# Reshaping an antibody against ribosomal protein uS9

The target is uS9, a protein of the bacterial small ribosomal subunit: MEAVGRRKTSIARVRLFAGKTTTVSINEKPLAKYFPTKELQDIVVEPLKELKLSEHFGISVKVKGGGAHSQAEAIRHGLARTLVAYDITWRKSLKHAGFLKRDPRAKERRKFGLKKARKAPQWSKR

The starting binder is an antibody Fv: VH: QVQLVQSGAEVKKPGASVKVSCKASGYSFIYNPMNWVRQATGQGLEWMGWMRPRIGNTGYAQKFQGRVTMTRNTSISTAYMELSSLRSEDTAVYYCARDFFDVETGTLTEMDVWGQGTTVTVSS VL: QSVLTQPPSVSAAPGQKVTISCSGSSSILGKYFVYWYQQLPGTAPKLLIYSDDQRPSGIPDRFSGSKSGTSATLGITGLQTGDEADYYCGTYVRSRNRGYVFGGGTKLTVL

Predicted structure:
């Protein structure tokens, strides 16, 4: 399963594989090597903690653009979308948590050739 | 040093409510879910639910649905659990416990750090 | 509760090995990771084993976990008197408000 996440000018392509343990690789580096601060690491894996997963995934990310914080948020967004593609029953929890939202400024860039963004989610409908 | 420090013991009458606090330090509270677990004297562990501090959403165990409310104040890194309509069966030690993703091993651990516990006694 | 079943007690002498079982349906133990928690008298539980067989940093390798079919097992070798505690297995069941489920606990006595 694969999806793209975005935040400001950061773009992240996230892929899931079945695995023996849950691992996160970003631009071919372990998560802790790519993002040395605990806050950024926590941002990246927040969707995994939301779902209370019962299985392991290998998670591979290619990310570019922006600064470290916007990259971490782009990865979080892409990971949430990839998890929904893997199991649609997770959409409600991930939408409620706000992980499926994009930066509103992406709407203006969307008008120049990107697909229209969805409306902001409502907690009770997701 | 990761630490969860809970509020002190409470004595309540049946029908009252209790609110237990859990102050977190040494990690990013806002991005890591908090669980609540209770244990009656001489009994096993009973999971009550979880709360995510960033937006405050929750997932409650069915047994407590309608009586429990889990909240937080992110500015002071504190989680709260409130249990209403107390009965003698609610006499227990109440624990908070965090979830954590260990980036060194790449694994999600559940309830890897626990608070010291808060004794709630419900007596008539 | 019948979801996860543990013996109520086990005992062994110092230096010996003991195992503690955690039994459940294959629809639970075949699908979900098992966690083990140690609760020393008068203290909060402590994570001992995660993801069936992994040890957190700081847990000695004389503690081990395994899982097959309808059973998970905590193994403790080189028993010490400080190992006297209650031991709980637990697992997260994702569906239908089930959430986290604990076994009934096993009291370990070191004689």
């Amino acid at each position: 399963m694969e999806a793209v996440g975005r935040r400001k000018t950061s773009i992240a392509r996230v892929r899931l594989f079945a695995g023996k343990t849950t691992t996160v690789s970003i631009n071919e580096k372990p998560l802790a090597k790519y993002f040395p601060t605990k806050e950024l690491q926590d941002i990246v894996v927040e969707p995994l903690k939301e779902l209370k997963l019962s299985e392991h995934f290998g998670i591979s990310v290619k990310v570019k653009g922006g600064g470290a914080h916007s990259q971490a948020e782009a990865i979080r967004h892409g990971l949430a979308r990839t998890l929904v593609a893997y199991d649609i029953t997770w959409r409600k929890s991930l939408k409620h948590a706000g992980f499926l939202k994009r930066d509103p400024r992406a709407k203006e860039r969307r008008k120049f050739g990107l697909k229209k963004a969805r409306k902001a989610p409502q907690w009770s409908k997701r | 040093q990761v630490q969860l420090v809970q509020s002190g013991a409470e004595v309540k009458k049946p029908g009252a409510s209790v609110k237990v606090s859990c102050k977190a330090s040494g990690y990013s509270f806002i991005y890591n879910p908090m669980n609540w677990v209770r244990q009656a004297t001489g009994q096993g562990l009973e999971w009550m639910g979880w709360m995510r501090p960033r937006i405050g959403n929750t997932g409650y165990a069915q047994k407590f649905q309608g009586r429990v409310t889990m909240t937080r104040n992110t500015s002071i890194s504190t989680a709260y659990m409130e249990l209403s309509s107390l009965r003698s069966e609610d006499t227990a030690v109440y624990y908070c416990a965090r979830d954590f993703f260990d980036v060194e091993t790449g694994t999600l651990t559940e309830m890897d750090v626990w608070g010291q516990g808060t004794t709630v006694t419900v007596s008539s | 509760q019948s979801v996860l079943t543990q013996p109520p007690s086990v005992s062994a002498a110092p230096g010996q090995k003991v195992t503690i079982s955690c039994s459940g349906s294959s629809s639970i133990l075949g699908k979900y990771f098992v966690y083990w928690y140690q609760q020393l008298p008068g203290t909060a539980p402590k994570l001992l084993i995660y993801s069936d067989d992994q040890r957190p940093s700081g847990i000695p390798d004389r503690f081990s976990g395994s899982k097959s079919g309808t059973s998970a097992t905590l193994g403790i070798t080189g028993l010490q008197t400080g190992d006297e505690a209650d031991y709980y297995c637990g697992t997260y069941v994702r569906s239908r408000n089930r959430g986290y489920v604990f076994g009934g606990g096993t009291k370990l006595t070191v004689l």

The site is largely helical. It runs from acidic Asp42, Glu46 and Glu50, past Lys49, into a loop bearing Lys52 and Ser54, with His96, Ala97 and Phe99 alongside. The heavy chain covers most of it, while the light chain mainly meets the loop.

Binder residues carry H: or L: for the heavy or light chain, target residues have no prefix, and numbering is sequential along each chain. Each step modifies the template, the best design so far. Every structure and outcome here is computed, and none is measured.

## Step 1: Proline in place of L:Phe33

With proline in place of L:Phe33, the design ranks lower. The phenylalanine in CDR-L1 lies against Ser54, Glu55 and His56. Proline probably sacrifices that packing and constrains the backbone, though the variant cannot be placed reliably on the target.

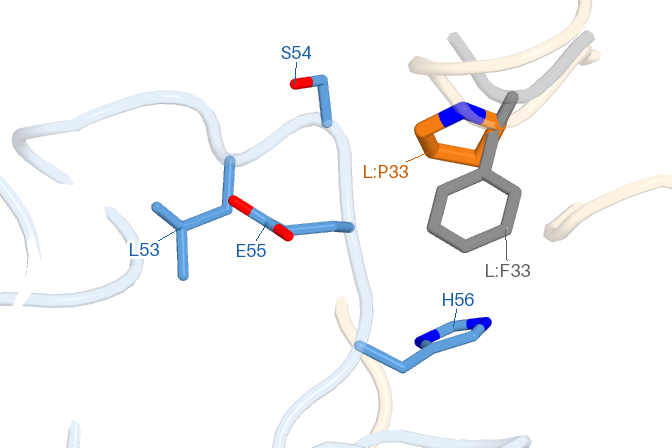
Proline (new, orange) in place of L:Phe33 (old, gray), overlaid on the template's pose beside target Ser54, Glu55 and His56 (blue). Throughout, dashed lines are the polar contacts of just the one model drawn; the text goes by what most predictions agree on, which may be fewer bonds.

## Step 2: Glutamates in place of H:Thr105 and H:Leu108

Glutamates in place of both CDR-H3 residues are expected to reduce affinity sharply. H:Leu108 rests on Lys49, while H:Thr105 only grazes Thr22. No dependable complex emerges, so opposite charge near a lysine seems no guarantee of a fit.

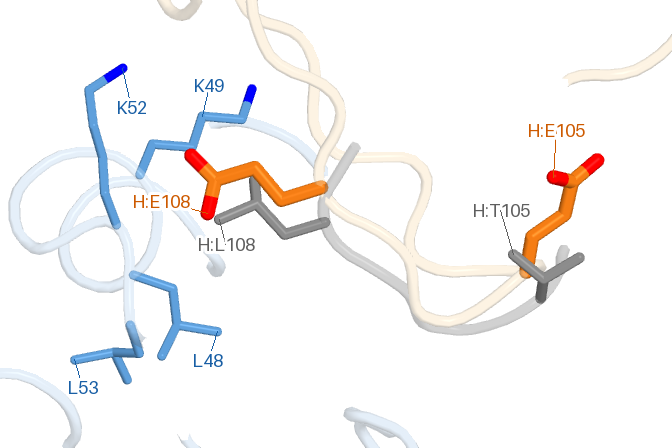
Glutamates in place of H:Thr105 and H:Leu108, with target Leu48, Lys49, Lys52 and Leu53.

## Step 3: Asparagine in place of H:Phe100

Asparagine in place of H:Phe100 is predicted to strengthen binding, and this design becomes the template. The phenylalanine has no stable target contact, and asparagine only brushes Lys49, so the benefit is probably indirect. H:Glu110 gains a salt bridge to Lys52 and L:Tyr32 settles against the same lysine, although L:Arg94 leaves Trp90.

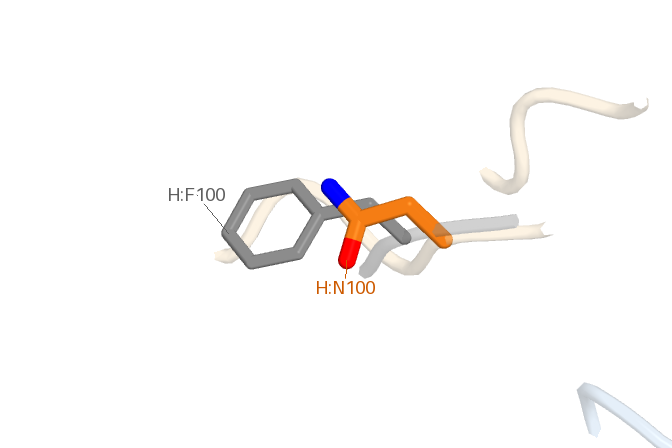
Asparagine in place of H:Phe100, with no target residue close enough to show.

## Step 4: Tyrosine in place of H:Val103, leucine in place of L:Phe33

Predicted affinity is lower with this tyrosine and leucine. The tyrosine meets Lys38 instead of valine's partners, Leu31 and Gln41. The leucine keeps Ser54 and His56 but loses Leu53 and Glu55, and the H:Glu110 salt bridge disappears. Together with step 1, this suggests that the target loop suits a broad aromatic ring, though either substitution could be responsible here.

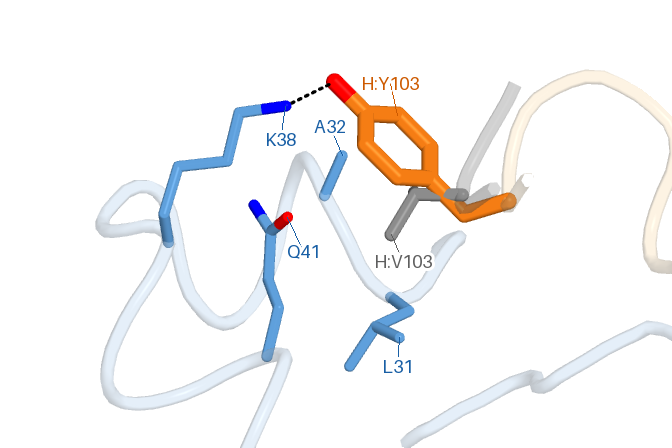
Tyrosine in place of H:Val103, with target Leu31, Ala32, Lys38 and Gln41.

## Step 5: Tryptophan in place of H:Leu108, threonine in place of L:Lys31

The tryptophan and threonine variant ranks far lower. In the template, H:Leu108 nestles among Leu48, Lys49 and Leu53, and the L:Lys31 backbone hydrogen-bonds to Ser54. Tryptophan may be too bulky, but the variant's placement is too uncertain to tell.

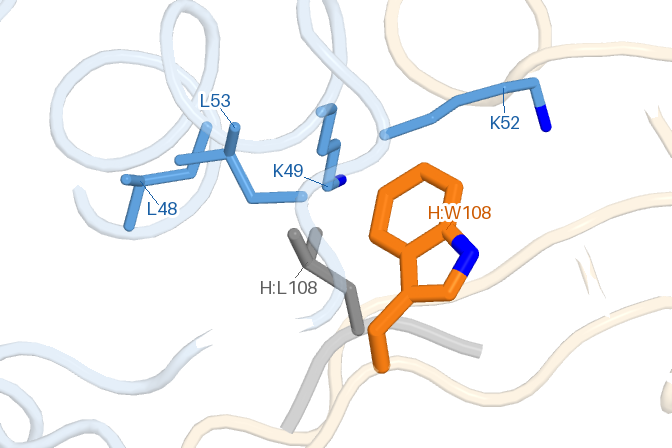
Tryptophan in place of H:Leu108, with target Leu48, Lys49, Lys52 and Leu53.

## Step 6: Lysine in place of H:Pro33, glutamate in place of H:Asp99, tyrosine in place of H:Thr109

Together, these substitutions are expected to enhance affinity, and all three enter the template. Where proline rests on Lys49, H:Lys33 forms a salt bridge with Glu50, despite sitting near the like-charged Lys52. H:Glu99 keeps aspartate's bridge to Lys52 and adds one to Lys49, plausibly thanks to its longer reach. Neither threonine nor tyrosine at H:109 holds a steady contact. The new charge pairs are an appealing explanation, but no substitution is tested separately.

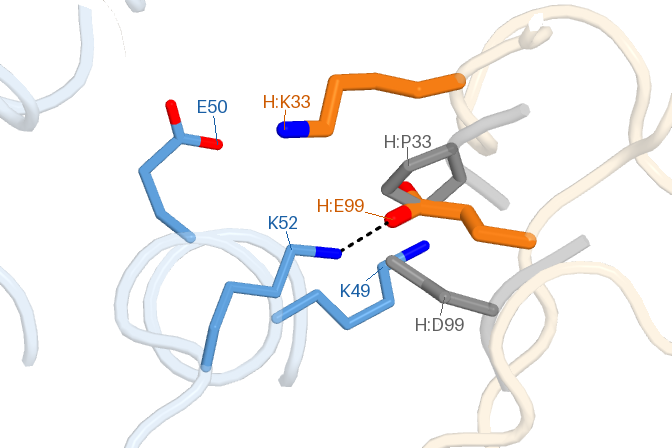
Glutamate in place of H:Asp99 and lysine in place of H:Pro33, with target Lys49, Glu50 and Lys52.

## Step 7: Tyrosine in place of H:Asn32, arginine in place of H:Thr58

This pair is predicted to weaken binding greatly. H:Asn32 hydrogen-bonds to Lys49, whereas H:Thr58 hardly reaches His96. Trading a small amide for a large ring is the likelier problem, though there is no trustworthy pose to inspect.

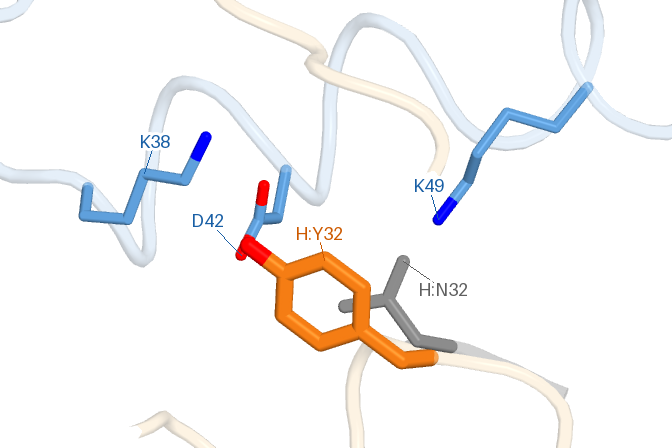
Tyrosine in place of H:Asn32, overlaid on the template's pose with target Lys38, Asp42 and Lys49.

## Step 8: Asparagine in place of H:Ser28, tyrosine in place of H:Asn32, valine in place of L:Tyr32

With these three substitutions, predicted affinity is far lower. Each replaces a contact residue: H:Ser28 hydrogen-bonds to Asp42, H:Asn32 does so to Lys49, and L:Tyr32 covers Lys52 and Leu53. The variant finds no convincing pose, and the cost cannot be divided among them.

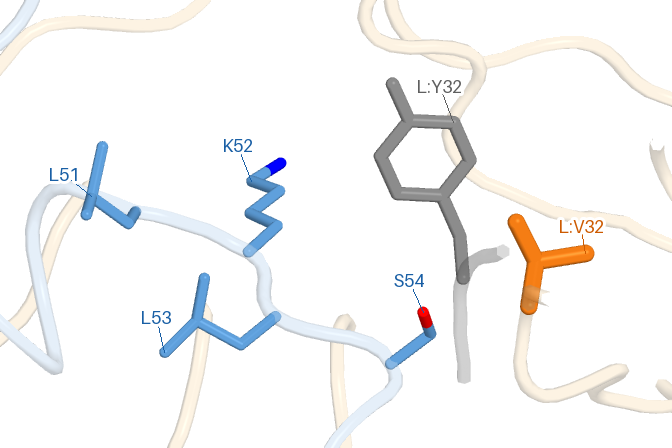
Valine in place of L:Tyr32, with target Leu51, Lys52, Leu53 and Ser54.

## Step 9: Alanine in place of H:Lys33, isoleucine in place of H:Glu104, asparagine in place of L:Arg94

Replacing these three charged residues is expected to reduce affinity. Alanine cannot keep the Glu50 salt bridge, and H:Arg52 and H:Arg54 lose contacts around Ala97 and Phe99. The other two positions are marginal both before and after, which points tentatively to the lysine.

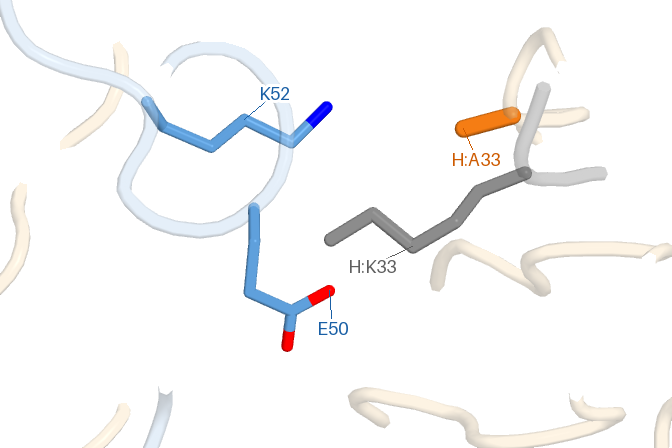
Alanine in place of H:Lys33, with target Glu50 and Lys52.

## Step 10: Aspartate in place of H:Glu104, alanine in place of H:Gly106, glycine in place of L:Arg98

This combination ranks far lower. Alanine gains packing against Thr22, while faint contacts vanish: those of H:Glu104 with Ala32, and of L:Arg98 with Leu51, Thr89, Trp90 and Ser93. Such small changes hardly explain the drop. It may matter more that H:Glu99 loses its salt bridge to Lys49.

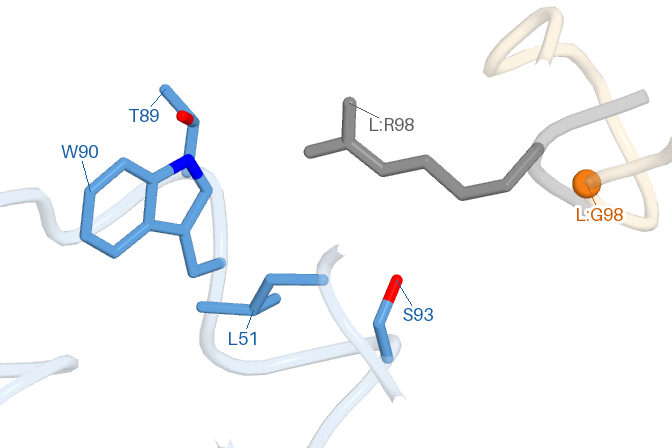
Glycine in place of L:Arg98, with target Leu51, Thr89, Trp90 and Ser93.

## Step 11: Glutamine in place of H:Asn57

Glutamine in place of H:Asn57 leaves predicted affinity about the same, so the template keeps asparagine. Both amides lie against His96 and hydrogen-bond to its backbone and side chain. The extra length appears tolerated.

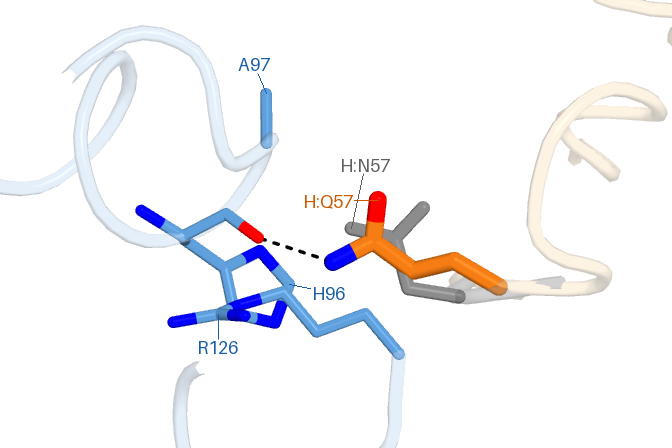
Glutamine in place of H:Asn57, with target His96, Ala97 and Arg126.

## Step 12: Serine in place of H:Arg52

Serine in place of H:Arg52 is predicted to weaken binding. Arginine forms a salt bridge with Glu50 and leans on Ala97, and serine seems too short for either. The hydrogen bond from H:Asn57 to the His96 side chain also goes.

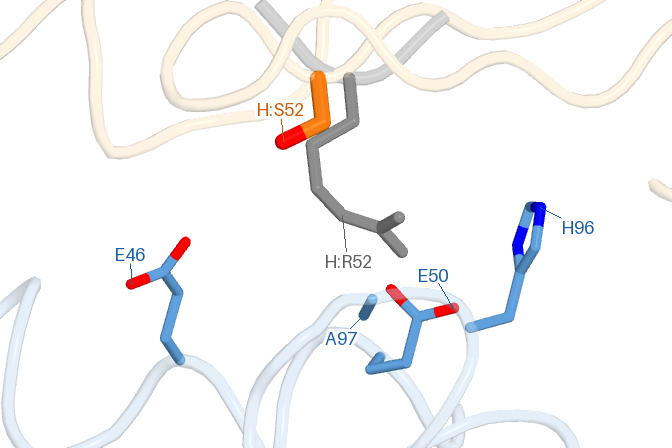
Serine in place of H:Arg52, with target Glu46, Glu50, His96 and Ala97.

## Step 13: Isoleucine in place of H:Asn32

Predicted affinity is far lower with isoleucine in place of H:Asn32. Its branched, nonpolar side chain cannot hydrogen-bond to Lys49, and the complex becomes uncertain. This lone substitution supports the suspicion that losing the asparagine hurts in steps 7 and 8.

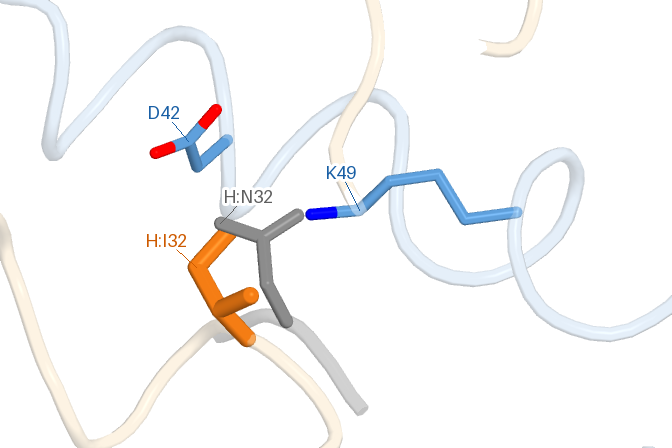
Isoleucine in place of H:Asn32, with target Asp42 and Lys49.

## Step 14: Histidine in place of H:Asn32, aspartate in place of H:Glu99

Histidine and aspartate together are expected to reduce affinity steeply. Both template residues engage Lys49, and the variant lacks a reliable pose. Histidine can hydrogen-bond, so shape may matter as well as polarity at H:32, although the shorter acid could share the blame.

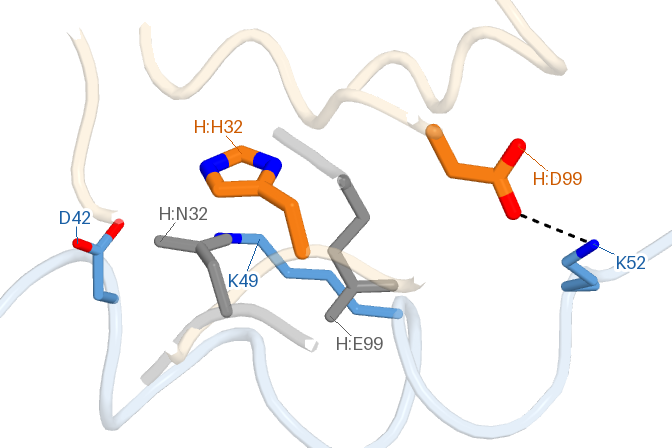
Aspartate in place of H:Glu99 and histidine in place of H:Asn32, with target Asp42, Lys49 and Lys52.

## Step 15: Serine in place of H:Arg52, alanine in place of H:Glu110

The serine and alanine variant ranks higher and becomes the template. The replaced residues' salt bridges, to Glu50 and Lys52 respectively, disappear and the binder shifts. H:Lys33 trades its Glu50 salt bridge for hydrogen bonds to the backbone of Lys49 and Glu50, and escapes the like charge of Lys52. H:Ile55 gains packing against Phe99.

Because the serine alone ranks lower on the same template, the alanine makes the difference here, perhaps by freeing the binder to settle differently. Whether it would help without the serine is untested.

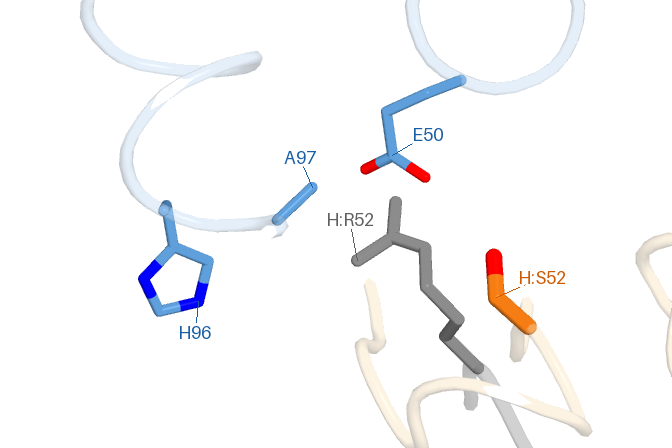
Serine in place of H:Arg52, with target Glu50, His96 and Ala97.

## Step 16: Histidine in place of H:Ile55, valine in place of L:Arg94

These substitutions are predicted to weaken binding severely. Isoleucine sits against Ala97 and Phe99, a nonpolar patch that the more polar histidine only skims. Valine loses arginine's packing against Leu51 and its hydrogen bond to that residue's backbone. Either loss could contribute.

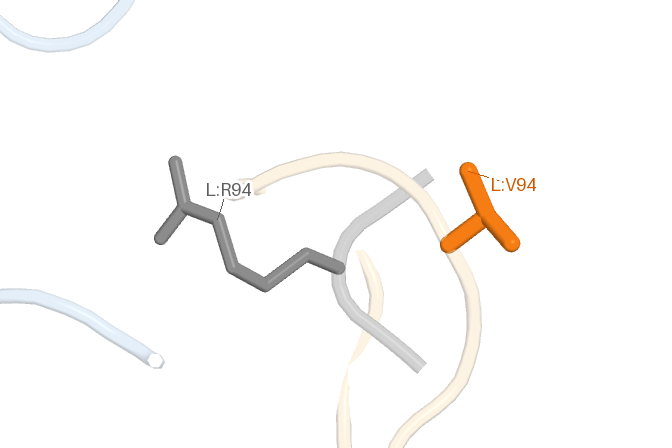
Valine in place of L:Arg94, with the template overlaid on the new pose and no target residue close enough to show.

## The final design

The best design comes from step 15 and ranks far higher than the start. It carries H:Lys33, H:Ser52, H:Glu99, H:Asn100, H:Tyr109 and H:Ala110, with the light chain unchanged, and its interface is predicted with confidence.

Its sequence is: VH: QVQLVQSGAEVKKPGASVKVSCKASGYSFIYNKMNWVRQATGQGLEWMGWMSPRIGNTGYAQKFQGRVTMTRNTSISTAYMELSSLRSEDTAVYYCARENFDVETGTLYAMDVWGQGTTVTVSS VL: QSVLTQPPSVSAAPGQKVTISCSGSSSILGKYFVYWYQQLPGTAPKLLIYSDDQRPSGIPDRFSGSKSGTSATLGITGLQTGDEADYYCGTYVRSRNRGYVFGGGTKLTVL

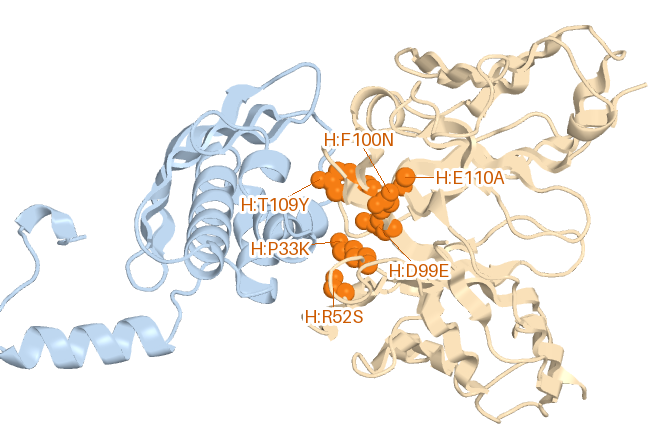
The final complex, with the target pale blue, the binder pale orange and the substituted side chains as orange spheres.

## What this target wants from a binder

The predictions favor well-placed charges at the center: an acid at H:99 for Lys52, lysine at H:33 for the backbone of Lys49 and Glu50, and arginine at H:54 for Glu46. More salt bridges do not always rank higher, as step 15 shows.

Around those charges, they favor aromatic and aliphatic packing. H:Tyr31 lies along the helix from Glu39 to Glu46, H:Phe101 covers Val45, Leu48 and Lys49, H:Ile55 meets Ala97 and Phe99, and L:Phe33 spans Ser54 to His56. H:Tyr109, without a steady contact when introduced, ends up packed into the site and hydrogen-bonded to the backbone of Leu48 and Leu53. The long side chain of L:Arg94 reaches the backbone of Leu51.

The predictions argue against proline at L:33 and, less directly, against glutamate or tryptophan at H:108 and against replacing H:Ile55 and L:Arg94 together. They also favor keeping the small, polar H:Asn32. Every variant that replaces it ranks far lower, even though it is not among the main contacts in the final pose.